# Substitutions in a minibinder against a YopX domain protein

The starting design was a 91-residue minibinder with four helices and a short strand, modelled against a YopX domain-containing protein from Spirochaetales.

Target: MNEIIEMKTPDKSYSKSECLKYQGVTVFNDVSQKPCDGQYMVSDTIVRFRNGLLHGGKAPDGLDIPAYETETGHTEYFENGFLHRVNGPAVISDWGDWEEWWNEGELILIRARSSLKTELEKKENS

Starting design: ESRFRKLQRKFAEENPEYAEAIKEAEEDEDVVVVPVGAKFDEEDEDFTEEMKEKLEKIQSILRGYRKSGGEEDTIEVMRKVSKIILELLEL

Predicted starting complex, target first:
């Protein structure tokens, strides 16, 4: 049974982008002063670490566990601090139109809907 | 057949673990799959330096965005990448 432990912020407040993206950086628990390990809740986002590095691992049934998941469904998979997933996309957008495959921090493949440019251009012009 | 479609097919043949994702693009006209990780053989005349440069640029932009913790504007980053993808589709 995994416990979600709310991670205390450092002396600077986290931005949502800072919550996402510490590739290759060891993150320390500010109470214990040890590398973060296990699951943490940062705002409405679950973040998972192993030995201070972003890492989701596998569930007992063999399914991949994301290292980062928001309440809106955005998910990212990391192994040992780097974006990585073999059995599917490592980045899945919360609007479902964009997926990225990564191997040890290297981008391999993008899958997107062809209408994405049109939607982004509409937002720019509005 | 476009150079981009040939690239997708060759990538799927060389990387079977990604073939199912690419097959979905062949079956759904609304889906685009960009094999950013494609390796270019200098003897392969179907895969141009322009294609290589565009794929490398996409890699650079997204790796930078994801490594920086997303401090760049997501909409601006996605607009840049989408423009390059559309350029690739025309090759």
């Amino acid at each position: 049974m995994n416990e979600i432990i709310e991670m205390k912020t450092p002396d600077k407040s986290y931005s949502k982008s800072e919550c996402l993206k510490y590739q290759g950086v060891t993150v320390f628990n500010d109470v214990s002063q040890k590398p973060c390990d296990g699951q943490y809740m940062v705002s409405d986002t679950i973040v998972r670490f192993r030995n201070g590095l972003l890492h989701g691992g596998k569930a007992p049934d063999g399914l991949d566990i994301p290292a980062y998941e928001t309440e809106t469904g955005h998910t990212e998979y990391f192994e040992n601090g780097f974006l990585h997933r073999v059995n599917g996309p490592a980045v899945i957008s919360d609007w479902g139109d964009w997926e990225e495959w990564w191997n040890e921090g290297e981008l391999i493949l993008i899958r997107a809907r062809s209408s994405l440019k049109t939607e982004l251009e509409k937002k720019e012009n509005s | 057949e476009s150079r981009f479609r040939k690239l997708q097919r060759k990538f799927a043949e060389e990387n079977p673990e990604y073939a199912e994702a690419i097959k979905e693009a062949e079956e759904d006209e609304d889906v685009v799959v960009v094999p950013v990780g494609a390796k270019f053989d200098e003897e392969d005349e179907d895969f141009t330096e322009e294609m290589k440069e565009k794929l490398e640029k996409i890699q650079s932009i997204l790796r930078g965005y994801r490594k920086s913790g997303g401090e760049e504007d997501t909409i601006e980053v996605m607009r840049k990448v989408s423009k390059i993808i559309l350029e690739l589709l025309e090759l």

The binder's strand and adjoining loops paired with the target backbone at I108, I110, A112 and S114. Helices 1 and 2 rested on target W101, I108 and L109, helix 3 on target W102 and L107, and helix 4 on target W98. All structures and binding effects here were computed from a predicted interface, not measured. Each round was compared with the parent sequence, the best design up to then.

## Round 1

V33→L/V36→K/G69→N/G70→R altered the strand and two loops. V33 had touched target L109 and R111, and V36 target L107, I108 and I110, while the glycines touched little. For this variant, predicted affinity declined sharply. R70 paired with target E76, but the pose shifted and backbone bonds to target A112, S114 and I108 disappeared, suggesting disrupted strand pairing.

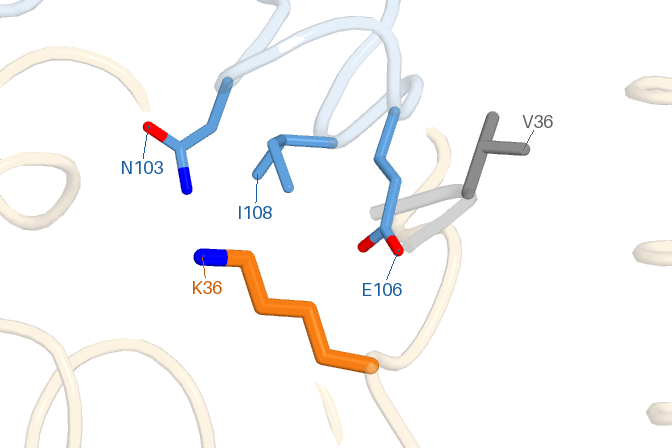
V36→K near target N103, E106 and I108, with the old binder overlaid on the new pose (old side chain gray, new orange, target blue). Only one of the repeated predictions is pictured each time, with dashes for its possible hydrogen bonds; the text goes by what most predictions agree on, which may be fewer bonds.

## Round 2

In F11→Y/R66→F, F11 had rested on target I108, and R66 had formed salt bridges with target E76 and E100. The variant showed no real change in predicted affinity. Y11 kept its contact, and F66 lay against target E76, L83 and W102, where ring packing may have offset the lost salt bridges.

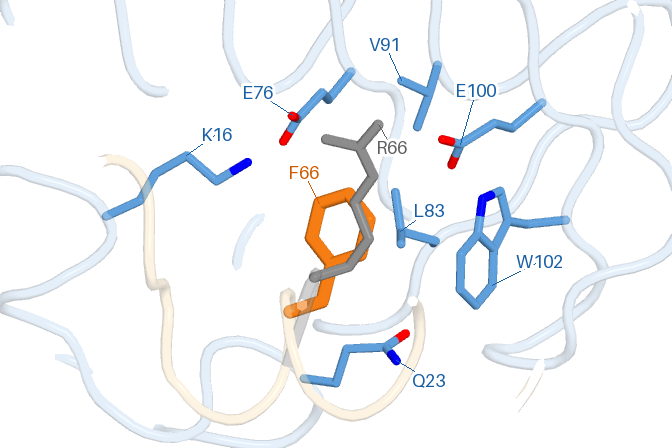
R66→F among target E76, L83, E100 and W102.

## Round 3

D30→E/V32→Y changed residues whose backbones bonded to target S114 and A112. The computed binding call was no change. Both bonds survived, as main-chain bonds can when side chains change. E30 added a salt bridge to target R113 and Y32 touched target S114, without evident benefit.

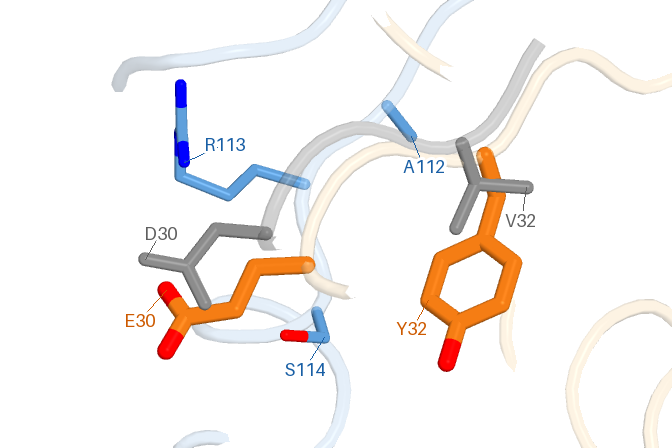
V32→Y and D30→E beside target A112, R113 and S114.

## Round 4

Y18→W/D30→M/V36→Y/Q59→H replaced helix 2's contact with target W101, I108 and L109, both residues flanking the strand, and helix 3's hydrogen bond to target L107. Predicted affinity held steady. W18 stayed on target W101, but the pose shifted and Y36 only grazed target L107. New backbone bonds to target R111 and A112 may have compensated.

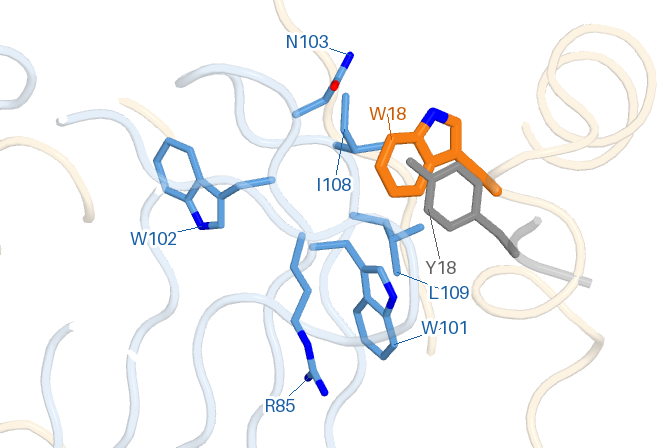
Y18→W near target W101, N103, I108 and L109.

## Round 5

Of the positions in Y18→F/D44→S/K57→L/S68→A, only Y18 had held steady contacts. The variant's modelled affinity was essentially unchanged. F18 still covered target W101, I108 and L109, suggesting that the ring mattered more than the hydroxyl.

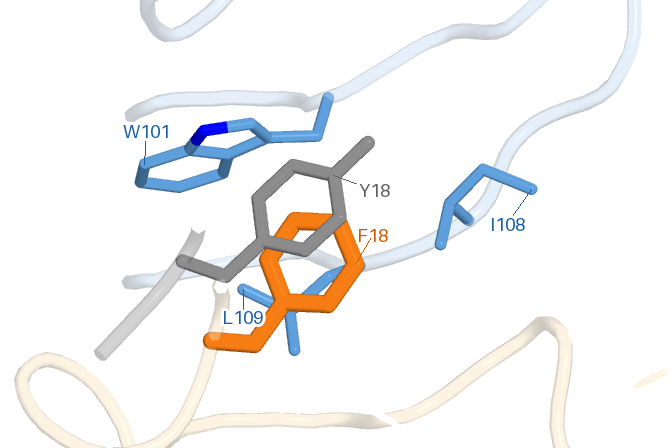
Y18→F against target W101, I108 and L109.

## Round 6

In V36→G/Q59→D/L62→Y/R79→F, the first three residues had converged on target L107, while R79 brushed target L120. The predicted binding call was a loss. Y62 bonded to target E100 and F79 reached target W95, but G36 had no side chain to pack and D59 nearly left target L107. Thinner coverage of that leucine may have outweighed the additions.

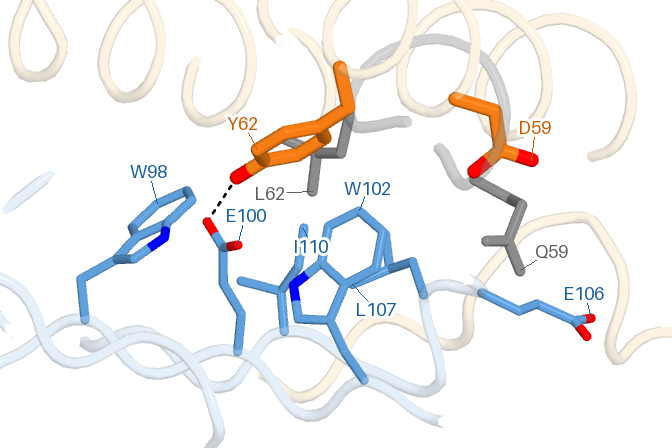
L62→Y and Q59→D near target E100, W102, L107 and I110.

## Round 7

F11→H/V34→R changed the ring on target I108 and the strand residue bonded to target I110. Predicted affinity fell steeply. R34 kept its backbone bond and paired with target E124, but H11 scarcely reached target I108, and V33 left target L109. More polar side chains probably suited this hydrophobic stretch poorly.

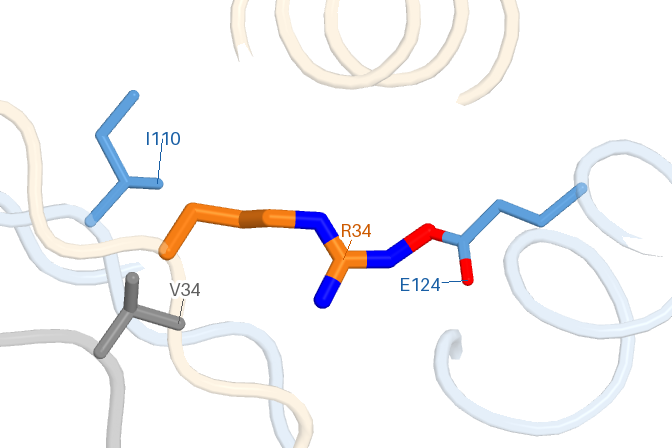
V34→R with target I110 and E124.

## Round 8

Before V32→E/P35→I/E71→L/M78→K, V32 bonded to target A112, P35 grazed target I108 and L109, E71 was free, and M78 lay on target W98. Computed affinity stayed about level. E32 kept the backbone bond, I35 packed against target L109, and K78 paired with target D94 while retaining target W98. Losses elsewhere, at target L107 and I108, may have cancelled these gains.

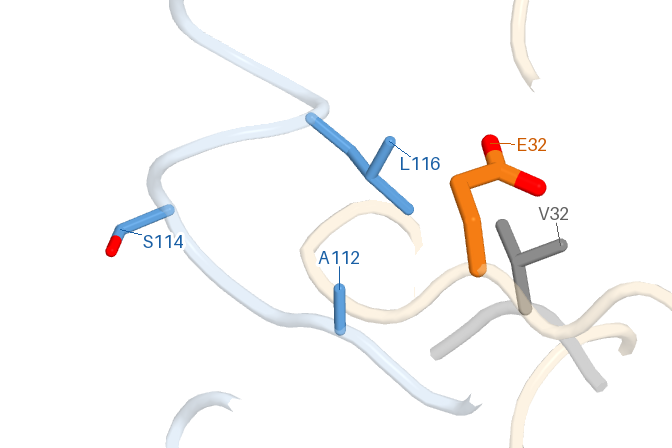
V32→E near target A112, S114 and L116.

## Round 9

In F11→Q/A21→T/D28→S/E29→D, the first three residues had contacted target I108, W101 and R113 respectively, and E29 nothing steadily. The modelled binding call was a loss. T21 stayed in place, but Q11 and S28 disengaged. Losing either the hydrophobic contact or the salt bridge could have been responsible.

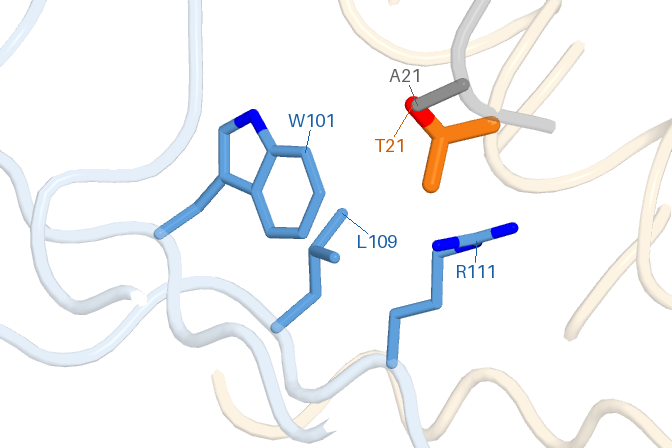
A21→T beside target W101, L109 and R111.

## Round 10

E24→A/V32→I involved a salt bridge to target R111 and the backbone bond to target A112. Predicted affinity held steady. I32 kept its bond and added packing on target S114 and K117. The E24 salt bridge was lost and seemed dispensable in this combination.

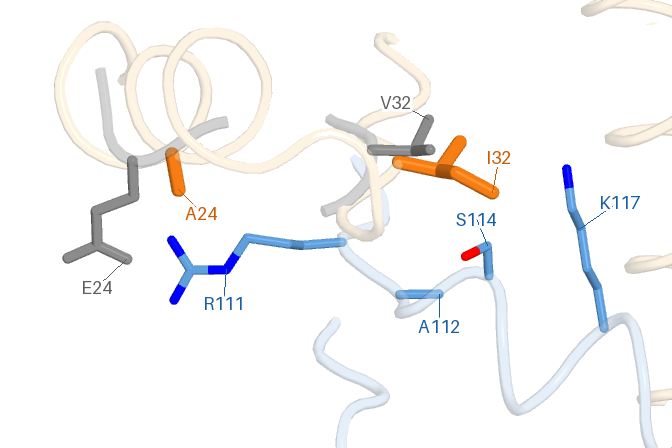
V32→I and E24→A near target R111, A112, S114 and K117.

## Round 11

D30→V/V36→A changed the residues at both ends of the strand, bonded to target S114 and I108. The variant showed a loss in predicted affinity. Neither replacement held on firmly, the pose shifted, and V32 lost its bond to target A112. The pairing had probably loosened without the new bonds seen in round 4.

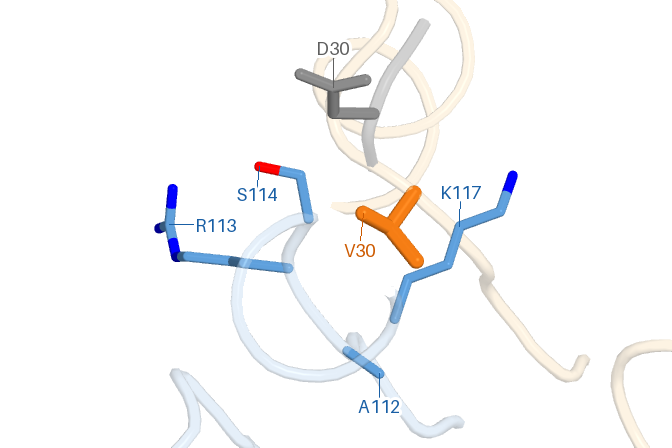
D30→V near target A112, R113 and S114, with the old binder overlaid on the new pose.

## Round 12

K39→E/S68→F altered two loop residues without steady contacts. The computed binding call was no change. E39 remained free and F68 only brushed target S17, leaving the interface much as before.

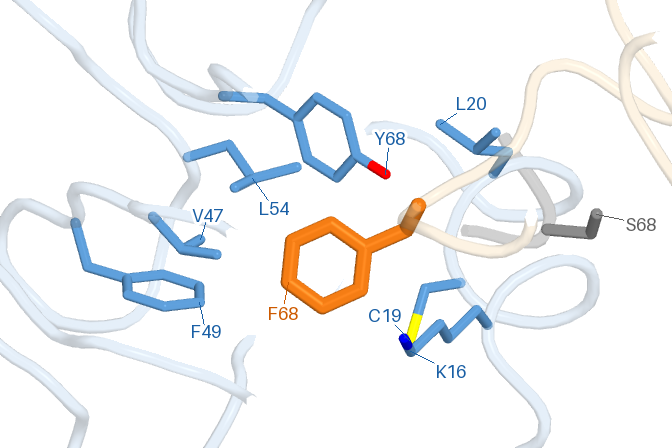
S68→F with target K16, C19 and L20, the old binder overlaid on the new pose.

## Round 13

Before V33→Q/L62→F/R66→K/E71→D, V33 touched target L109 and R111, L62 target L107 and I110, and R66 target E76, E100, L83 and W102. E71 was free. Predicted affinity declined. Q33 bonded to target R111 and F62 spread onto target W98 and W102, but K66 kept neither arginine's salt bridges nor its packing, a plausible cost.

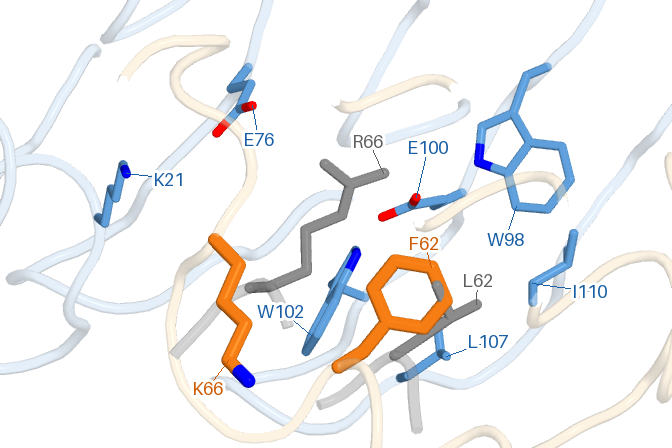
R66→K and L62→F near target K21, E76, E100 and W102.

## Round 14

In A21→L/A38→V, A21 had touched target W101 and A38 had no steady partner. The variant showed a gain in predicted affinity and became the parent sequence. L21 spanned target W101 and L109, probably filling hydrophobic space that alanine and threonine could not. V38 remained free, though its effect was not isolated.

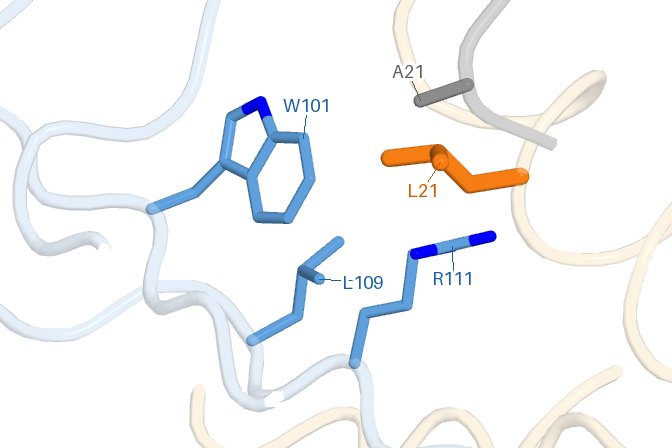
A21→L against target W101, L109 and R111.

## Round 15

In L7→F/I22→V/Q59→K/R63→E, the first two positions lacked steady contacts in the parent sequence. Q59 had bonded to target L107, and R63 to target G105 and E106. The predicted binding call was a gain, and all four substitutions were carried forward. K59 took over the salt bridge with target E106, while E63 packed on target W102 and bonded to the target L107 backbone. Y65 and R66 engaged the target loop at K21 and Q23, so helix 3 may have seated better overall.

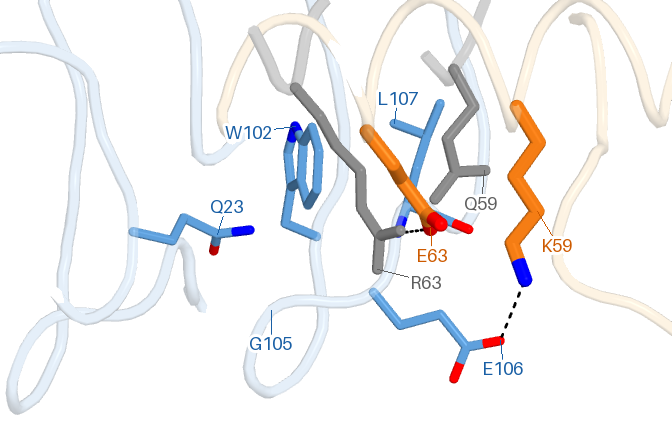
R63→E and Q59→K near target W102, E106 and L107.

## Round 16

Before Y18→R/P35→M/R66→K/E71→A, Y18 covered target W101, I108 and L109, and R66 bonded to target K21, Q23 and E76. P35 and E71 touched little. Predicted affinity dropped sharply. R18 retained only target L109, which M35 also reached. K66 kept target E76 but lost the loop bonds and sat near the like charge of target K21. Both the missing ring and the missing bonds probably contributed.

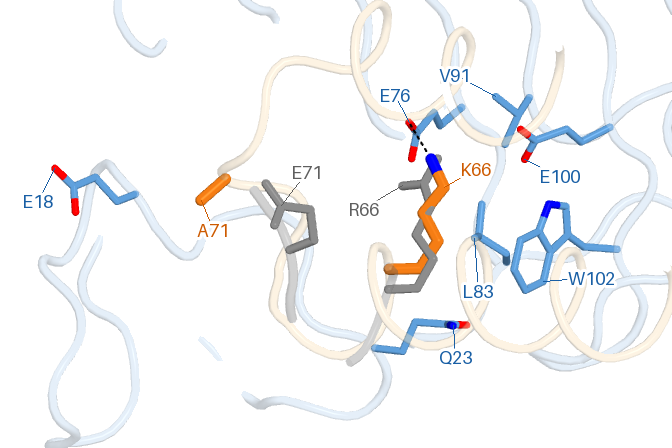
R66→K and E71→A near target Q23, E76, L83 and W102.

## Round 17

In F11→L/S68→N/E72→D/R79→P, F11 had touched target L109 and S68 target Y14 and Y22, with the others marginal. The variant showed no real change in modelled affinity. L11 disengaged, N68 barely reached target Y22, and R66 traded its loop bonds for a salt bridge with target E100. Those outer contacts appeared dispensable or replaceable.

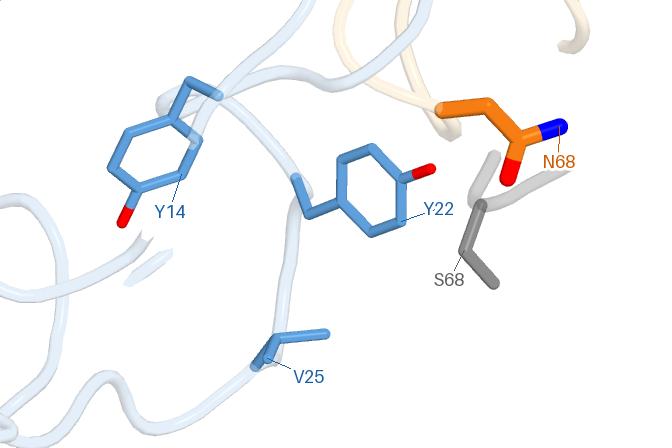
S68→N near target Y14, Y22 and V25.

## Round 18

E63→V/R66→Y replaced two helix 3 residues that had packed on target W102 and bonded to the target backbone. The computed binding call was a loss. Y66 packed broadly and hydrogen-bonded to target E76, but V63 lost contact, and K59 and S68 lost some of theirs. Since a ring at 66 had been tolerated in round 2, losing E63 may have mattered.

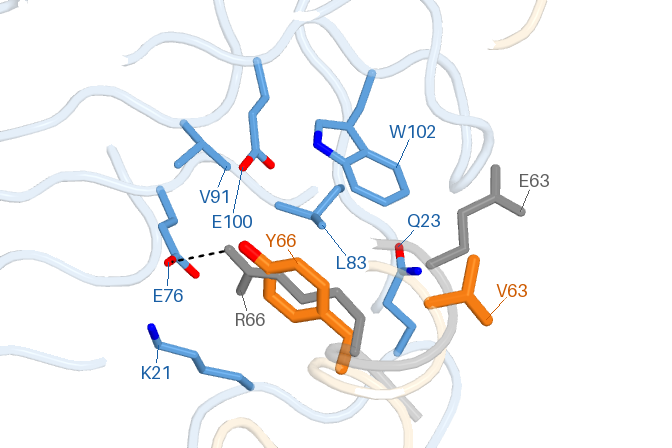
R66→Y and E63→V near target K21, E76, L83 and W102.

## Round 19

R66→W/I85→L changed the same arginine and a helix 4 contact with target W98. Predicted affinity declined. W66 packed widely and bonded to target E100, but lacked the salt bridge to target E76 and the loop bonds, while L85 left target W98. Either loss could have explained the result.

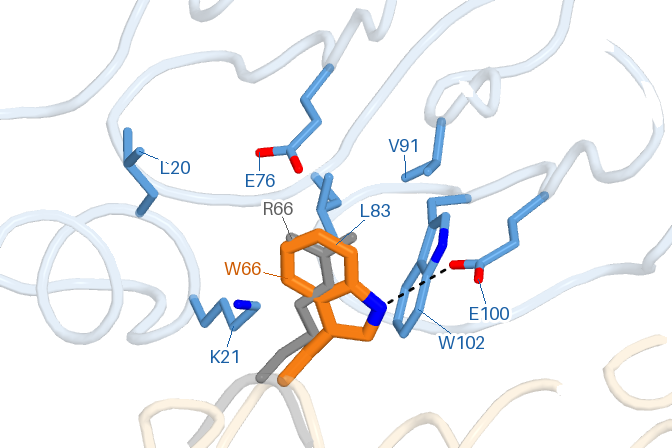
R66→W among target K21, E76, V91, E100 and W102.

## The best design

The round 15 sequence was best overall, with a confidently modelled interface and better predicted binding than the start. It carried L7→F/A21→L/I22→V/A38→V/Q59→K/R63→E.

Final design: ESRFRKFQRKFAEENPEYAELVKEAEEDEDVVVVPVGVKFDEEDEDFTEEMKEKLEKIKSILEGYRKSGGEEDTIEVMRKVSKIILELLEL

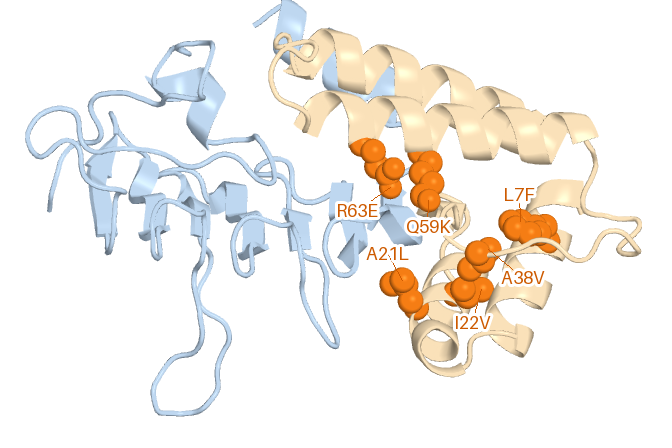
The final complex, with the target pale blue, the binder pale orange and substituted side chains as orange spheres.

## What the target wants

The predictions favored a binder strand paired with the target backbone from I108 to S114. Binder positions 30 and 32 accepted several side chains, whereas valines at 33, 34 and 36 were the safest choices. The hydrophobic patch of target W101, I108 and L109 favored an aromatic ring at binder 18 and leucine at 21.

On helix 3, the predictions favored K59 with E63 around target E106 and L107, leucine at 62, and arginine at 66, whose long, charged side chain could both pack on target W102 and reach target E76. On helix 4, M78, V81 and I85 covered target W98.

Changes to avoid, all seen only in combinations, included shrinking binder 36, polar replacements at 11, arginine at 18 or 34, rings at 62 and lysine at 66. New salt bridges did not rescue predicted binding when central packing or strand pairing was lost.